# Fitting a nanobody to a MazF-family toxin

How does a protein grip a surface that is part grease and part charge? On this MazF-family toxin, from a toxin-antitoxin system, the site combines proline, phenylalanine and methionine with polar and basic side chains. A binder must cover the nonpolar groups while leaving the polar ones a partner or access to water. Every structure and binding effect here, however plausible, is a prediction and not a measurement.

Target: MKPSEIKIGDVFRITMNKANGVVPKPGDTSRNKYFVVLGFDDDGNVYGGVIFNSYININLPPFVQAMQHPVKGKDYEFLSHDSYIDCSSIKAVKKNKLLKSSSLGTLNTEDVSSVCEKIKHNSRISKIELKRFGLL

Starting nanobody: DVQLVESGGGLVQPGGSLRLSCAASESISNFNLMAWYRQGPGEQRELVAVITLGGSTDYADSVKGRFTISRDNAKNMVYLLMSNLRPEDTAVYYCNRGSGGPWGQGTQVTVSS

Modelled complex:
């Protein structure tokens, strides 16, 4: 795996914690998530992306629930069931963390396009954050 | 497949009001989310308002305080009450169950003096 070959749409299994906006299971300090690369900062040191969820949590705000992009498990070998890409927020991940992580595959063009459009037109994501990762 | 038919659009002056209606072909009590989207000229479709089965609501910042979503589960209807309309609210409005299904024809709202 070459650092210069991390591409838009690539999916990584990464370990995330509260600093990444992920609530670990009881007894753990972190949680493994599938992270979809959508962009990177000017220096290529920090990657912006979104994570997968197994289901839509009905206890979340309705706007967040509506920002879940459905994907079919049959379309991707790394999925064991139908899942959702959480387009309610952008997660920031350092390049070195991605380089140490397992690459699972790449989203197809249609799913990448749909996810990017949800992110770019999500009024709850700041323009500064979008510009940081080259999404504006 | 549920069919959703939007109505109630029209031409209105700035500051005016409209109520959009969405009729469903089957019980909307089966769907947690019901939502309104809109697509302006040359723009991407954007989420405007969403309501859960339990009645919790949420809105895009651009319409918060001016638009009200509601649902009448007994009548299989979803509504969008739009007040204090502005030219930038001009768009085709679509009702959707929030799961990313097929889009209907929508209903045109035009805000112009």
């Amino acid at each position: 795996m070459k650092p210069s070959e991390i591409k838009i749409g690539d999916v990584f299994r990464i370990t995330m914690n509260k600093a990444n906006g992920v609530v670990p299971k009881p007894g753990d300090t972190s949680r493994n998530k599938y992270f979809v690369v959508l962009g990177f900062d000017d220096d290529g040191n920090v990657y912006g992306g979104v994570i997968f969820n197994s289901y839509i949590n009905i206890n979340l705000p309705p706007f967040v629930q509506a920002m879940q992009h459905p994907v079919k498990g049959k379309d991707y070998e790394f999925l064991s069931h139908d899942s959702y890409i959480d387009c309610s927020s952008i997660k920031a991940v350092k390049k070195n963390k991605l380089l140490k992580s397992s690459s699972l595959g790449t989203l197809n063009t249609e799913d990448v396009s749909s996810v990017c459009e949800k992110i770019k037109h999500n009024s709850r994501i700041s323009k500064i954050e979008l510009k940081r990762f080259g999404l504006l | 497949d549920v069919q959703l038919v939007e109505s109630g659009g029209g031409l209105v002056q700035p500051g005016g009001s409209l109520r959009l209606s969405c009729a469903a072909s089957e019980s909307i009590s089966n769907f947690n989310l019901m939502a309104w989207y809109r697509q302006g000229p040359g723009e991407q479709r954007e989420l405007v308002a969403v309501i859960t089965l339990g009645g919790s609501t949420d809105y895009a910042d651009s319409v918060k305080g001016r638009f009200t979503i509601s649902r009448d589960n007994a009548k299989n209807m979803v509504y969008l009450l739009m007040s204090n309309l502005r030219p930038e609210d001009t768009a085709v409005y679509y009702c959707n169950r929030g799961s990313g299904g097929p889009w209907g024809q929508g209903t045109q709202v035009t805000v112009s003096s």

Numbering is sequential along each chain, without an antibody scheme. All mutations are in the nanobody, and each mutant is compared with the parent, the best design so far.

## L33N

Leu33, in CDR1, packs against the target's Gln65 and Ala66. Is L33N predicted to compromise binding?

Prediction: Yes, it compromises it. The model no longer settles on a binding pose. Asparagine is close to leucine in size, but its polar amide is probably a poor cover for the alanine's methyl group.

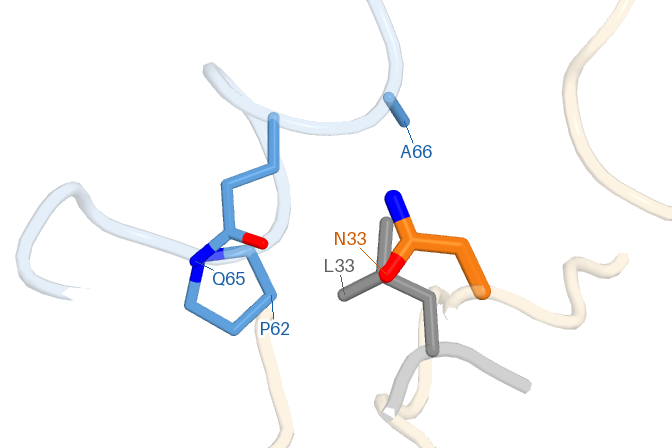
L33N beside target Pro62, Gln65 and Ala66, with the old side chain gray, the new one orange and the target's residues blue. Here and below, any dashes link polar atoms that lie close in one sampled model; the description keeps to bonds found in a majority of the models.

## T52P

Thr52, in CDR2, rests on the target's Pro62. Does the T52P mutant lose modelled affinity?

Prediction: Yes, affinity is lost, and no dependable pose emerges. Proline removes a backbone NH and restricts the chain, which may distort CDR2 where it meets the target.

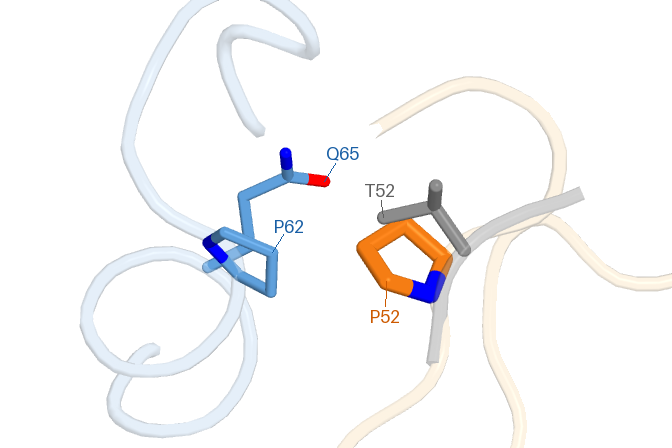
T52P, laid onto the parent's pose, with target Pro62 and Gln65.

## S56G

Ser56, also in CDR2, only grazes target Pro62. In the model, does S56G tighten or loosen the complex?

Prediction: It loosens the complex, and the pose becomes uncertain. So faint a contact hardly explains this, though glycine may make the loop too flexible.

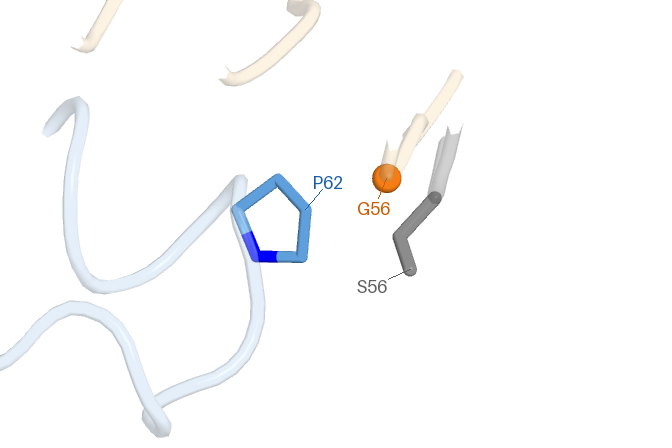
S56G near target Pro62.

## N32R and S56D

Asn32, in CDR1, hydrogen-bonds to target Gln65, while Ser56 lies at the edge of target Pro62. Is this pair of mutations expected to compromise binding?

Prediction: No, it is an improvement, and the double mutant becomes the parent. Arg32 packs on the target's Ile56, while Asp56 still only brushes Pro62. Arginine's long hydrocarbon stem plausibly reaches nonpolar surface that asparagine cannot, but neither mutation is tested alone, so neither can take the credit.

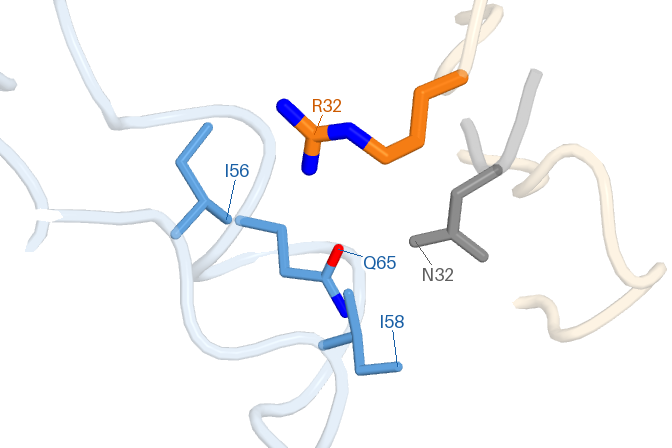
N32R with target Ile56, Ile58 and Gln65.

## S99R

Ser99, in CDR3, hydrogen-bonds through its backbone to target Lys118. Does the S99R mutant lose affinity in the model?

Prediction: Yes, affinity falls. Arg99 keeps the backbone bond and adds no new contact. A long, positive side chain near a lysine may bring a cost with nothing to repay it.

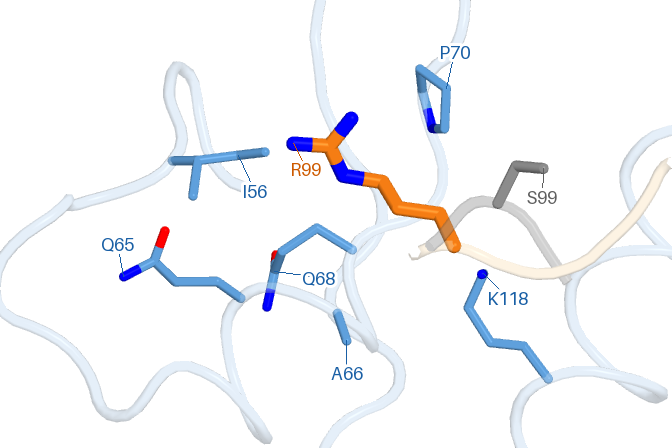
S99R among target Ile56, Gln65, Ala66, Gln68, Pro70 and Lys118.

## D58T

Asp58, in CDR2, packs on target Pro62 and Phe63, hydrogen-bonds to the Phe63 backbone and forms a salt bridge with target Arg124. Does D58T tighten or loosen the computed complex?

Prediction: It loosens it greatly, leaving no reliable pose. Threonine is uncharged and branches close to the backbone, so it probably cannot replace a carboxylate that serves two polar partners at once.

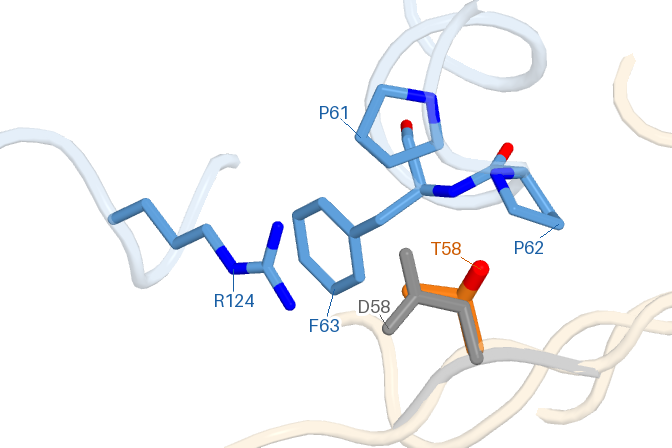
D58T, laid onto the parent's pose, with target Pro61, Pro62, Phe63 and Arg124.

## L33F

The parent retains Leu33 against target Gln65 and Ala66. Is L33F predicted to compromise binding?

Prediction: Yes, severely. The model cannot place the nanobody with any certainty. Phenylalanine is still hydrophobic, so the likelier trouble is how its broad, rigid ring fits a space that suits leucine.

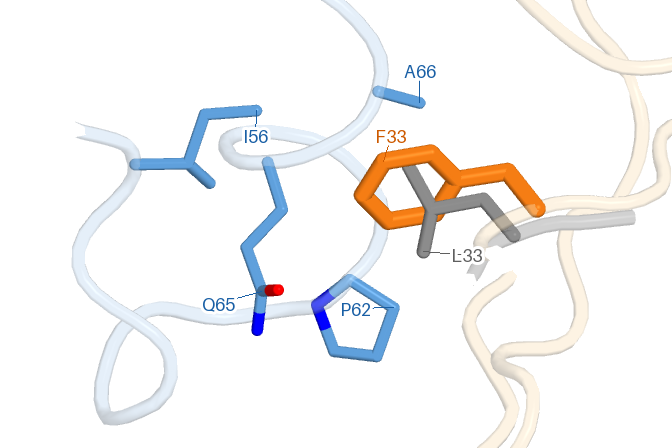
L33F with target Ile56, Pro62, Gln65 and Ala66.

## D58G

Asp58 links the target's Pro62 and Phe63 to its Arg124. Does the D58G mutant lose computed affinity?

Prediction: Yes, affinity is lost. Gly58 barely reaches Pro62 and Phe63, and both the hydrogen bond and the salt bridge are gone. Threonine costs more than glycine, which suggests that an ill-fitting side chain here is worse than none.

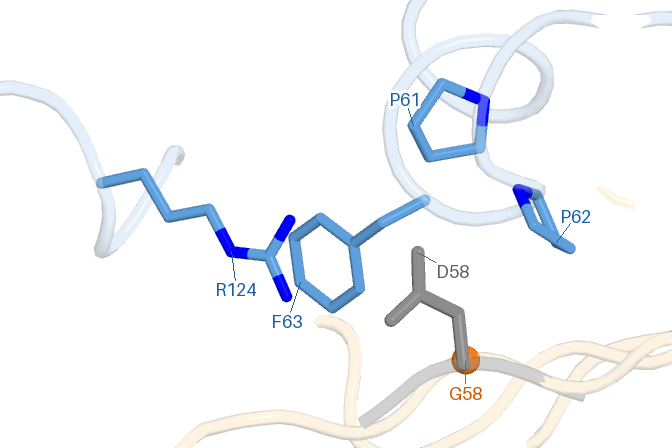
D58G with target Pro61, Pro62, Phe63 and Arg124.

## G98V

Gly98, in CDR3, makes only glancing contact with target Ala66 and Lys118. In the model, does G98V tighten or loosen the complex?

Prediction: It tightens the complex, and this mutant is the new parent. Val98 packs on Ala66, and its backbone hydrogen-bonds to Lys118. A compact nonpolar side chain seems to fill the space that glycine leaves empty, and may also steady the loop.

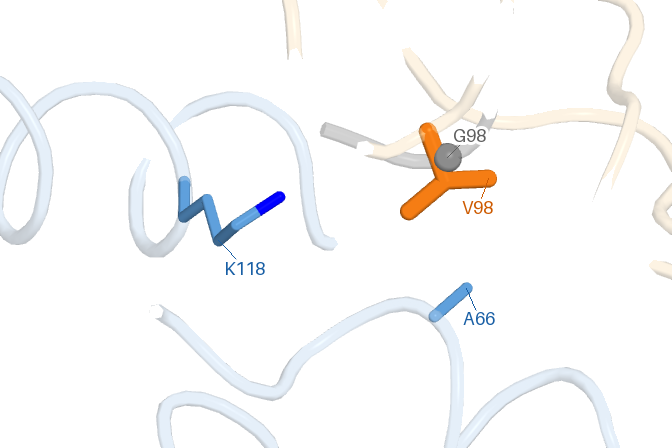
G98V beside target Ala66 and Lys118.

## G100T

Gly100, further along CDR3, has no lasting contact with the target. Is G100T expected to compromise binding?

Prediction: No, it improves binding and is carried forward. Thr100 has no steady partner either, so contacts do not explain the gain. Replacing glycine may narrow the range of shapes the loop can adopt.

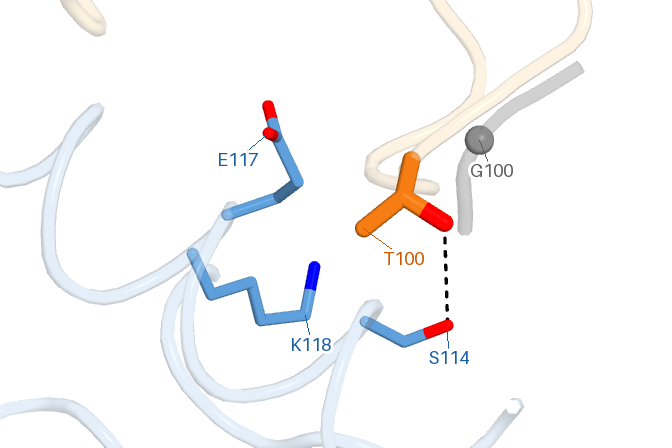
G100T near target Ser114, Glu117 and Lys118.

## S99Y

In the present parent, Ser99 just brushes target Lys118. Does the S99Y mutant lose modelled affinity?

Prediction: Yes, it does. Tyr99 packs on target Ile56, Gln68 and Pro70 and hydrogen-bonds to the backbone of target Gln65, while the nanobody's Gln44 picks up target His121. However, framework Glu46 leaves target Ser123, Leu47 loses its backbone hydrogen bond with His121, and Trp103 no longer packs on His121. The large ring apparently wins its contacts by shifting the nanobody at the framework's expense.

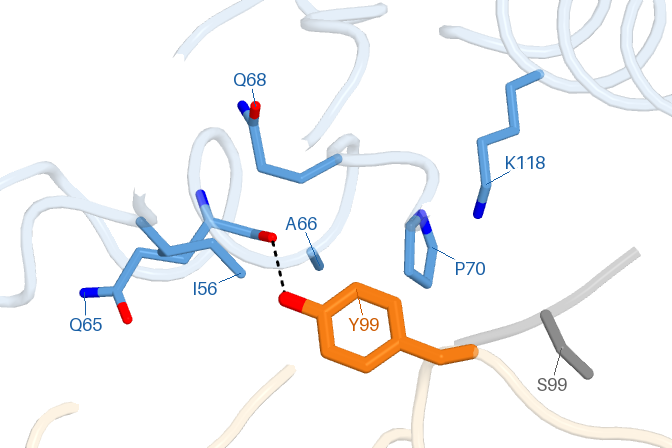
S99Y among target Ile56, Gln65, Ala66, Gln68, Pro70 and Lys118.

## L33F and T57I

Leu33 sits on target Gln65 and Ala66, and Thr57, in CDR2, skims target Pro62. Together, do these mutations tighten or loosen the computed complex?

Prediction: They loosen it. This time Phe33 does pack on Gln65 and Ala66, while Ile57 remains marginal to Pro62. Leu47 gains a backbone hydrogen bond to target Ser123, but Arg32 loses the bond it makes to Gln65 in this parent. The ring can evidently be accommodated, perhaps at its neighbour's expense, although the two mutations cannot be separated here.

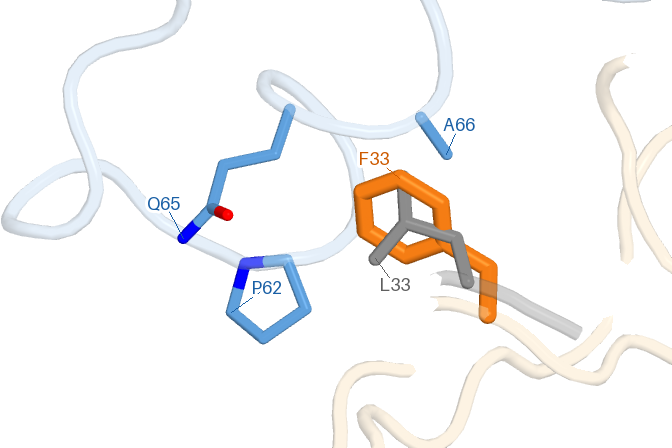
L33F, in the double mutant, with target Pro62, Gln65 and Ala66.

## T100Y

Thr100 has no persistent partner on the target. Is T100Y predicted to compromise binding?

Prediction: Yes, by a wide margin. Tyr100 finds no partner, and the framework loses the same contacts as with S99Y: Glu46 with target Ser123, and Leu47 and Trp103 with target His121. Bulk in this part of CDR3 seems to disturb how the whole nanobody sits.

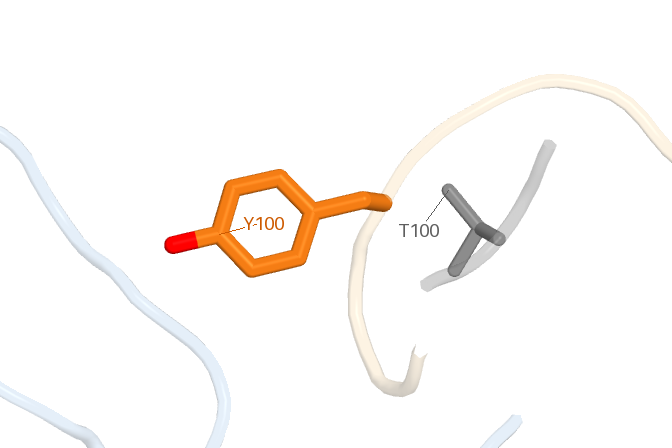
T100Y, with the parent laid onto the mutant's pose and no target residue near enough to draw.

## L33Y

Leu33 covers target Gln65 and Ala66 with a flexible, nonpolar side chain. Does the L33Y mutant lose affinity in the model?

Prediction: Yes, a great deal, and no clear pose remains. Tyrosine probably shares phenylalanine's awkward fit, and adds a hydroxyl that needs a partner.

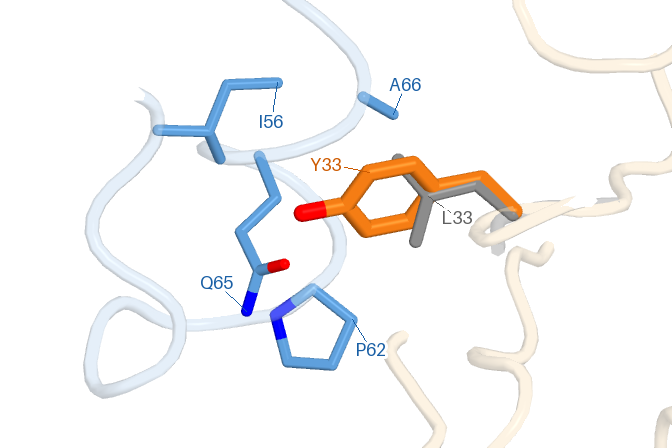
L33Y, laid onto the parent's pose, with target Ile56, Pro62, Gln65 and Ala66.

## L33I

Leu33 meets target Gln65 and Ala66 with a side chain that forks at its tip. In the model, does its isomer, isoleucine, tighten or loosen the complex?

Prediction: It loosens the complex sharply, and the placement becomes unreliable. Size and hydrophobicity hardly change, which points to shape: isoleucine branches next to the backbone and may be unable to reproduce leucine's packing.

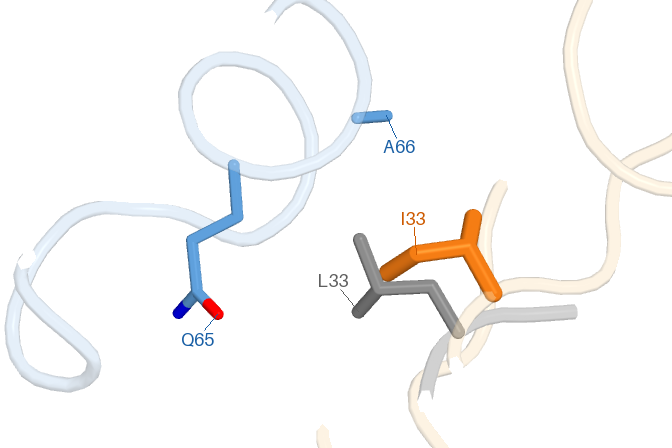
L33I beside target Gln65 and Ala66.

## T100N

Thr100 still makes no steady contact with the target. Is T100N expected to compromise binding?

Prediction: No, it is an improvement, and the mutant becomes the parent. Asn100 hydrogen-bonds to the backbone of target Ser114 and packs on Ser114 and Glu117. Its amide reaches slightly further than threonine's hydroxyl, apparently enough to engage this polar helix without tyrosine's bulk.

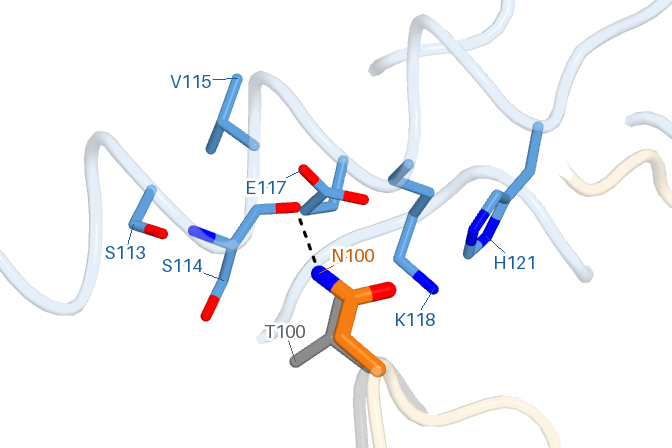
T100N with target Ser113, Ser114, Val115, Glu117, Lys118 and His121.

## D56L

The nanobody's Asp56 lies at the fringe of target Pro62. Does the D56L mutant lose computed affinity?

Prediction: Yes, affinity drops. Leu56 makes the same faint contact, so the contacts offer no explanation. The position is probably exposed to water, where a polar side chain is more at home.

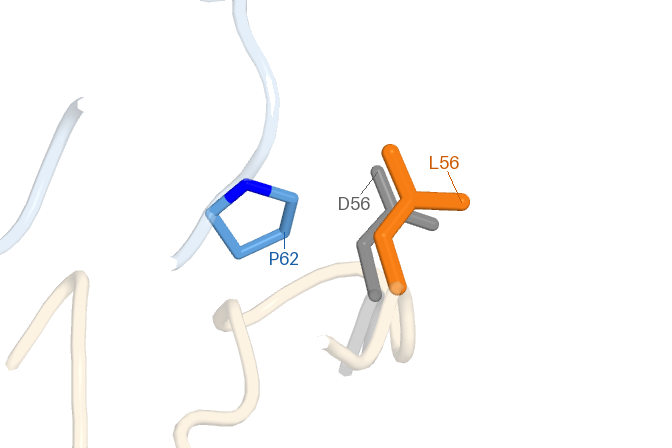
D56L near target Pro62.

## R32L and L33H

Arg32 packs on target Ile56 and hydrogen-bonds to target Gln65, while Leu33 rests on target Gln65 and Ala66. Do R32L and L33H tighten or loosen the modelled complex?

Prediction: They loosen it greatly, and the model finds no convincing pose. Leucine cannot make arginine's side-chain hydrogen bond, and histidine puts a polar ring at a position where every other replacement also fares badly. Either or both could be responsible.

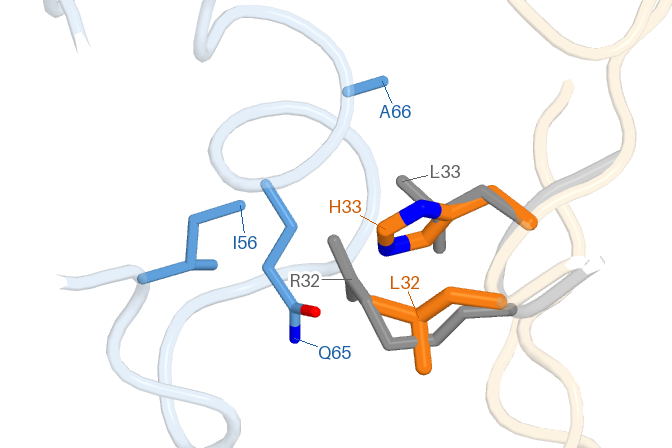
R32L and L33H, laid onto the parent's pose, with target Ile56, Gln65 and Ala66.

## What this target wants from a binder

The best design is the T100N mutant, which differs from the start by N32R, S56D, G98V and G100N. It is predicted to bind far better than the starting nanobody, in a well-defined pose.

Final nanobody: DVQLVESGGGLVQPGGSLRLSCAASESISNFRLMAWYRQGPGEQRELVAVITLGGDTDYADSVKGRFTISRDNAKNMVYLLMSNLRPEDTAVYYCNRVSNGPWGQGTQVTVSS

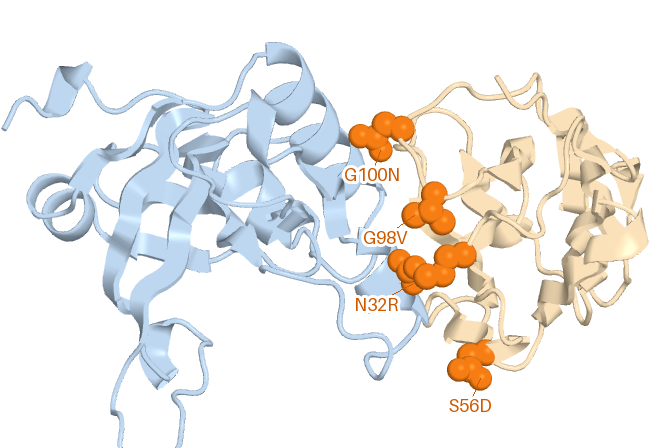
The final complex, with the target pale blue, the nanobody pale orange and the side chains that differ from the start as orange spheres.

The predictions favor a snug cover over the target's stretch from Pro62 to Met67. On the nanobody, Val50 and Thr52 pack on Pro62, and Leu47 on Phe63 and Met67. Position 58 is best served by aspartate, which joins the Phe63 backbone to target Arg124. Target Ala66 suits aliphatic partners: leucine specifically at 33, and a compact valine at 98.

Around this core, the predictions favor polar side chains of suitable reach. Arg32 spans target Ile56 and Gln65, although its benefit is seen only together with Asp56. Position 99 does best as a small serine, and position 100 as an asparagine against the helix bearing target Ser114 and Glu117.

The framework carries the rest of the modelled interface, though it is never mutated here. Tyr37, Arg45 and Trp103 pack on target His121, and Leu47 bonds to it backbone to backbone. Glu46 meets target Ser123, Gln44 rests on target Leu136, Glu43 pairs with target Lys127, and the Tyr59 backbone bonds to target Arg124.

The predictions argue against replacing Leu33 or Asp58, and against proline at 52, glycine or leucine at 56, and bulky side chains at 99 or 100. They favor new contacts that leave the framework seated on the target's His121.